A surface made mostly of loops, rich in alanine, proline and glycine, poses a chemical problem: such residues offer little side chain to grip, and any backbone polar group that a binder buries needs a new partner in place of water. The site considered here, on a cupin domain-containing protein from Actinomycetota, is such a surface, and the binder is a nanobody.

Target sequence: MYSEPLRALRARSLASPAANFQGAVRNHHVTEGKTELEVLSVWFPAGGRTNSHAHTADQVLVVTEGEIAVGIGTDRYLLRPGEMIVIPPNVWHWHGATPHSDGCHLSIKLTTPTDWGAPPAGDQVEFDAYDDWASWLQGAGG

Starting nanobody: QVQLVESGGGLVQPGRSLRLSCAASGYLVGINLAAWYRQAPGKQRELVASINNRDKIDYADSVKGRFTISRDNGKNTVYLQMNSLKPEDTAVYYCNVWDPSYWGQGTQVTVSS

Every structure and binding effect described here is computed, not measured. Numbering runs sequentially along each chain, not by an antibody scheme. Each round makes substitutions in the incumbent, the best nanobody so far.

Round 1 changes A to S at position 35 and I to V at position 51. In CDR1, A35 rests on target P17, while I51 in CDR2 grazes target A19. Does the pair sacrifice predicted binding strength?

Result: Yes, predicted strength is sacrificed, and the starting design stays. No reliable pose emerges, but a hydroxyl may suit the nonpolar proline ring less well than a methyl does.

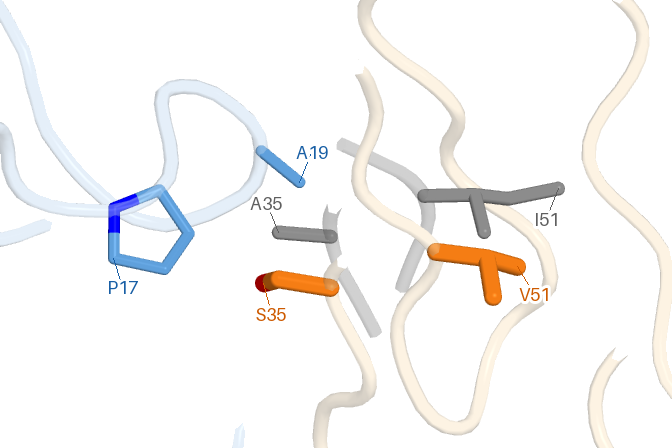
A to S at position 35 and I to V at position 51, with old side chains gray, new ones orange, and target P17 and A19 blue. Dashes in these pictures mark polar contacts in a single prediction; some don't hold up in repeat predictions, and the text doesn't count them.

Round 2 changes D to E at position 58 and P to Y at position 100. Binder D58 lies against target A18, and P100 in CDR3 against target T111. What does this do to the interaction?

Result: It loosens the predicted interaction. The variant cannot be placed with confidence. Both side chains grow, so crowding is possible at either position.

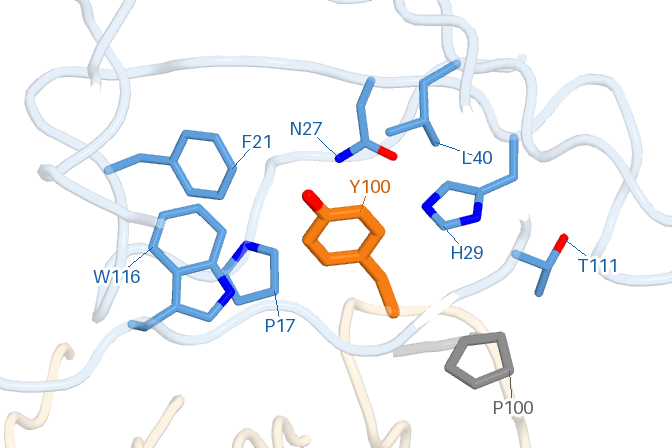
P to Y at position 100, overlaid on the earlier pose, with target residues including H29, L40 and T111.

Round 3 changes S to T at position 50. This CDR2 serine touches target P17 and hydrogen-bonds to the backbone of target A18 and A19. A colleague expects poorer binding; do you agree?

Result: The prediction sides with your colleague. No dependable pose shows why, but threonine keeps the hydroxyl, which suggests that its extra methyl fits badly against the loop.

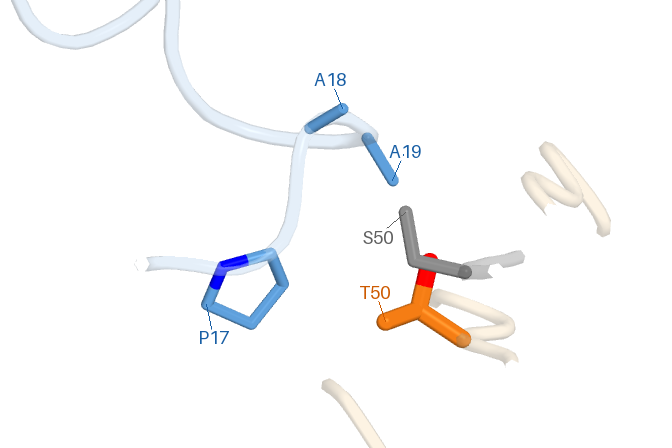
S to T at position 50, beside target P17, A18 and A19.

Round 4 changes R to T at position 54 and D to Y at position 58. In CDR2, R54 lies along target G117 and A118, and D58 meets target A18. Before this goes on an order sheet, is it expected to hurt binding?

Result: Yes, predicted binding suffers. The pose is uncertain; threonine may lack arginine's reach, or the tyrosine may be too bulky.

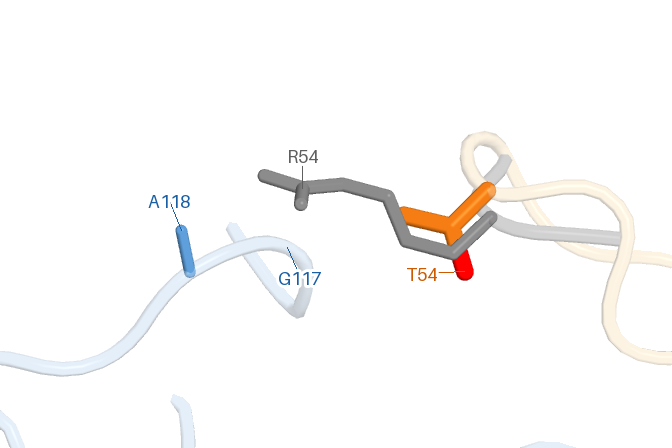
R to T at position 54, beside target G117 and A118.

Round 5 changes S to F at position 50 and R to Y at position 54. The serine holds the target's P17 to A19 stretch, and the arginine leans on target G117 and A118. Does this strengthen or weaken the modelled complex?

Result: It weakens the modelled complex, leaving no trustworthy pose. Phenylalanine is large and lacks a hydroxyl, consistent with a tight polar niche at position 50, though the tyrosine may contribute.

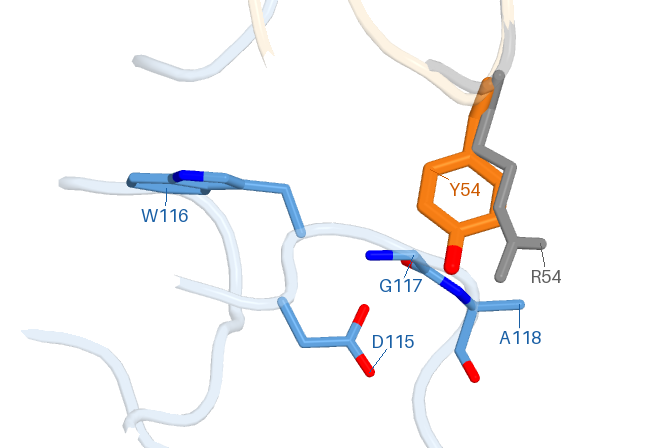
R to Y at position 54, overlaid on the earlier pose, with target D115 through A118.

Round 6 changes L to S at position 28 and S to G at position 101. In CDR1, L28 has no lasting target contact, while S101 in CDR3 sits against target H29. Is predicted strength sacrificed?

Result: No, predicted strength improves, and this variant becomes the incumbent. Binder G101 only brushes target H29, and binder W98 leaves that histidine, but binder Y27, L33 and Y102 gain contacts with target P113, W116 and T111, respectively. Either substitution may let the loops settle differently.

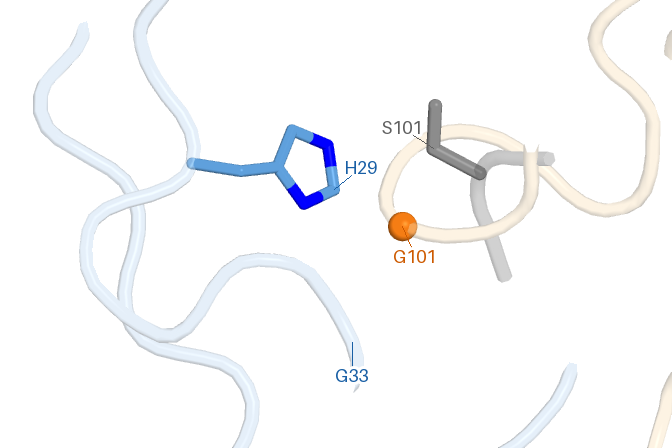
S to G at position 101, with target H29 and G33.

Round 7 changes N to P at position 32 and K to R at position 56. In CDR1, N32 hydrogen-bonds to the backbone of target T114; K56 in CDR2 rests on target A19. What happens to the interaction?

Result: The predicted interaction loosens greatly. No convincing pose is found. Proline cannot donate a hydrogen bond and constrains the loop, a plausible cause, although the arginine is not tested separately.

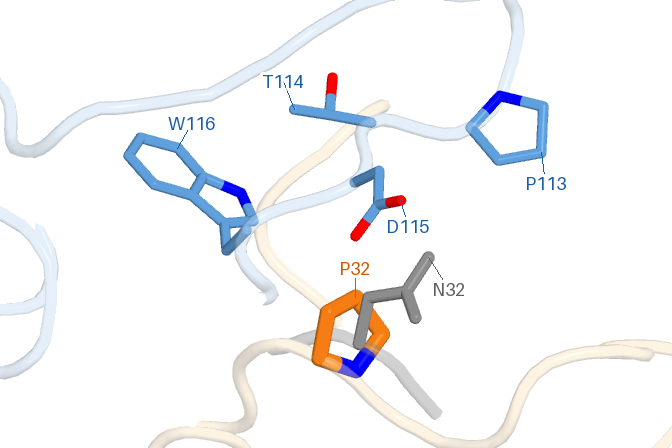
N to P at position 32, with target P113 through W116.

Round 8 changes A to Q at position 35 and D to N at position 99. Binder A35 contacts target P17, while D99 in CDR3 skims target E38 and W116. Is a colleague justified in expecting poorer binding?

Result: Yes, predicted binding is far poorer, with no settled pose. Removing a negative charge near a glutamate looks attractive, but glutamine may crowd the target proline, and the two effects cannot be separated.

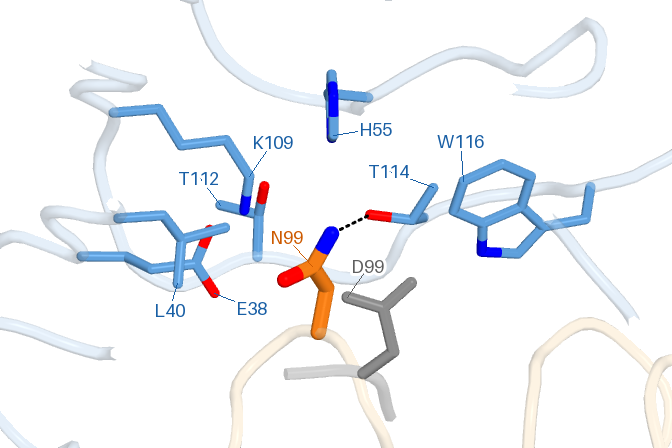
D to N at position 99, with target residues including E38, T114 and W116.

Round 9 changes I to T at position 57, where the CDR2 isoleucine makes no persistent contact with the target. Before ordering it, should you expect binding to suffer?

Result: No, it is predicted to help, and the substitution joins the incumbent. The threonine makes no persistent contact either, so the contacts do not explain the gain.

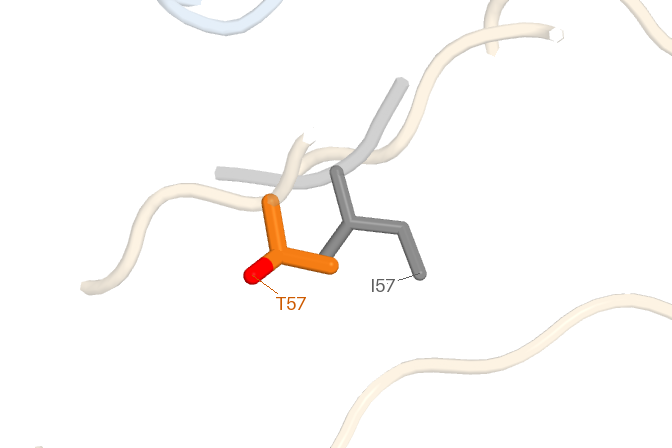
I to T at position 57, with no target residue near enough to draw.

Round 10 changes V to L at position 29 and P to G at position 100. In CDR1, V29 grazes target D115, and binder P100 now rests on target L40. Is the modelled complex strengthened or weakened?

Result: The modelled complex is strengthened, and both substitutions carry forward. The pose shifts: binder L29 meets target P113, and binder G100 forms a hydrogen bond with target G33, backbone to backbone. Binder N32 moves its packing from target W116 to T114, binder N52 moves from target A19 to N20 and W116, and framework Q44 loses its bond to target A11. Leucine's reach, glycine's flexibility or both may permit this fit.

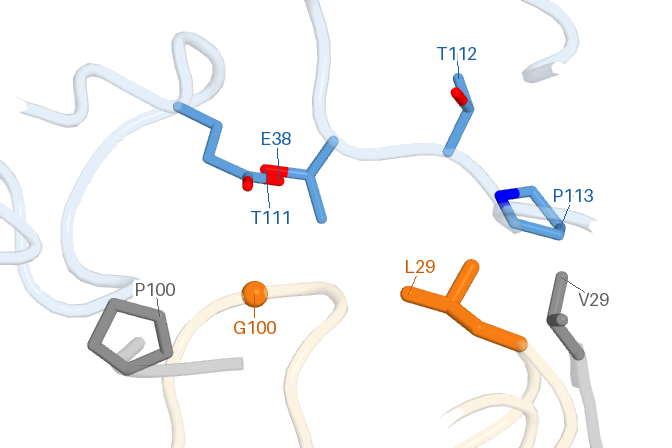
P to G at position 100 and V to L at position 29, the old binder overlaid on the new pose, with target E38 and T111 through P113.

Round 11 changes T to E at position 57 and Y to K at position 102. Binder T57 now brushes target A19, and Y102 in CDR3 lies on target G33. Does this cost predicted strength?

Result: Yes, a great deal of predicted strength is lost. The glutamate finds no steady contact, and the lysine hardly reaches target G33. Binder Q44 regains its bond, but binder N32, N52 and N53 lose contacts with target T114, W116 and D115, respectively. A flat ring may cover glycine better than lysine does, though either new charge could matter.

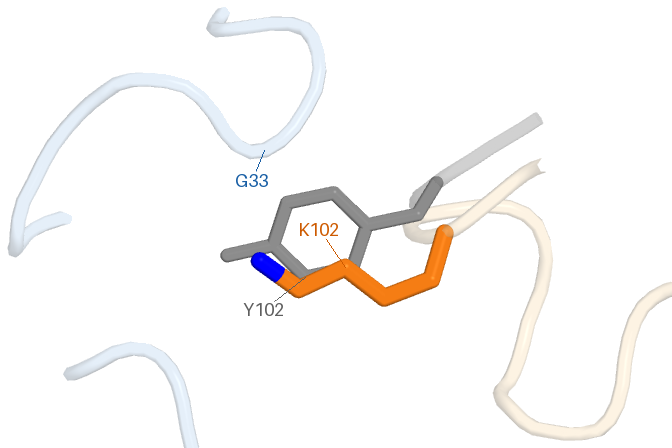
Y to K at position 102, beside target G33.

Round 12 changes N to H at position 53 and D to S at position 99. In CDR2, N53 hydrogen-bonds to target D115 and the W116 backbone. Binder D99, near target E38, lies against target P113 and T114, bonding to the latter's side chain and backbone. What becomes of the interaction?

Result: It loosens sharply in the prediction. Histidine engages target W116 and G117 but drops D115; serine keeps target P113 but holds T114 only by its backbone. Nearby packing also rearranges. The lost hydrogen bonds may outweigh any relief of charge repulsion.

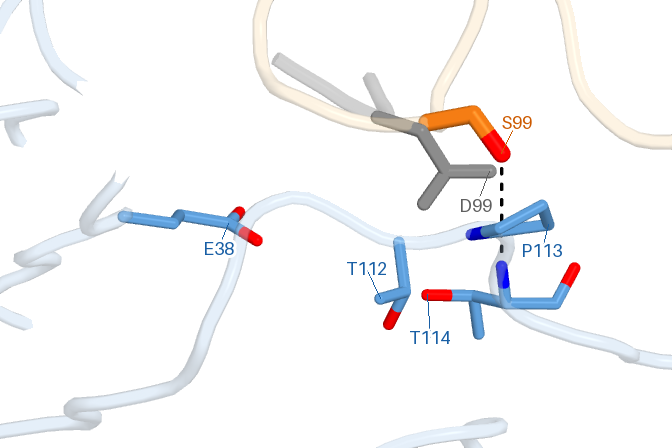
D to S at position 99, with target E38 and T112 through T114.

Round 13 changes K to Y at position 56 and G to K at position 101. Binder K56 touches target A19 and bonds to its backbone, while binder G101 skims target H29 and E32. Your colleague predicts weaker binding; what is your opinion?

Result: Computed binding is indeed far weaker. Without a credible pose the cause is uncertain, but tyrosine may forfeit the backbone bond, or lysine may overfill the glycine's space.

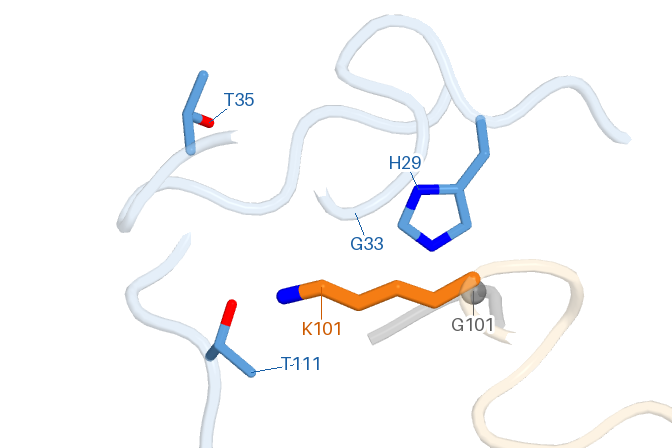
G to K at position 101, with target H29, G33, T35 and T111.

Round 14 changes K to W at position 56 and T to L at position 57. The lysine bonds to target A19, which the threonine lightly touches. Before placing an order, would you predict harm to binding?

Result: Yes, predicted binding suffers. Tryptophan covers target A19 and G117 without the hydrogen bond. Binder D58 and W98 gain bonds to target A18 and H29, but binder A35 leaves target P17 and binder S50 loses its bonds to the target backbone. The added bulk probably unseats that loop.

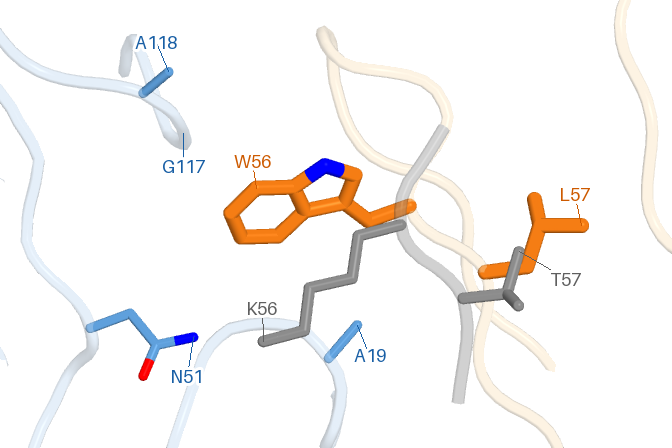
K to W at position 56 and T to L at position 57, with target A19, N51, G117 and A118.

Round 15 changes N to V at position 32 and N to I at position 52. Binder N32 bonds to the backbone of target T114; N52 in CDR2 bonds to target N20 and rests on target W116. Does this strengthen or weaken the modelled complex?

Result: It greatly weakens the modelled complex, and no clear pose remains. Neither new side chain can hydrogen-bond, so target polar groups may be left without partners.

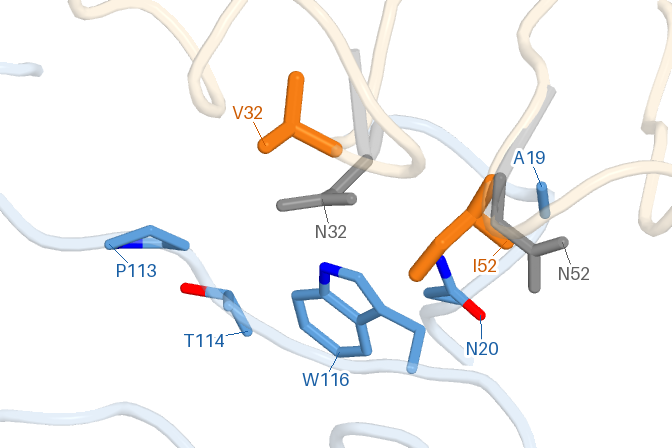
N to I at position 52 and N to V at position 32, overlaid on the earlier pose, with target A19, N20, P113, T114 and W116.

The best design is the incumbent from round 10, carrying S28, L29, T57, G100 and G101. It is predicted to bind far better than the start, with moderate confidence in its modelled interface.

Final nanobody: QVQLVESGGGLVQPGRSLRLSCAASGYSLGINLAAWYRQAPGKQRELVASINNRDKTDYADSVKGRFTISRDNGKNTVYLQMNSLKPEDTAVYYCNVWDGGYWGQGTQVTVSS

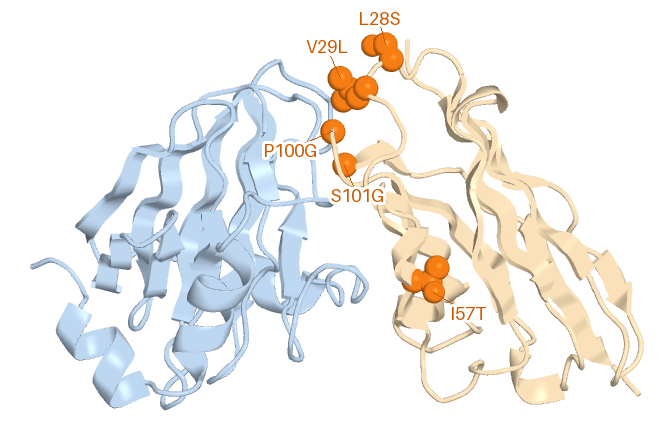
The whole final complex, target pale blue and binder pale orange, with side chains that differ from the start as orange spheres.

The predictions favor a binder that fits two target loops closely. On the target's L14 to F21 loop, they favor small residues at binder A35 and S50, with hydrogen bonds from S50, N52 and K56. Binder L33, Y37, L47, W98 and W103 supply nonpolar and aromatic packing there, though none is varied. On the target's T111 to A118 loop, they favor short hydrogen-bonding side chains at binder N32, N53 and D99, flanked by L29 and R54. They also favor glycines at binder positions 100 and 101, tyrosine at 102 and threonine at 57.

The predictions discourage extra bulk at binder positions 35, 50, 56 and 58, and trading away the hydrogen bonds, even to remove an awkward charge. Only positions 50 and 57 are tested alone, so the other preferences remain inferences from paired substitutions.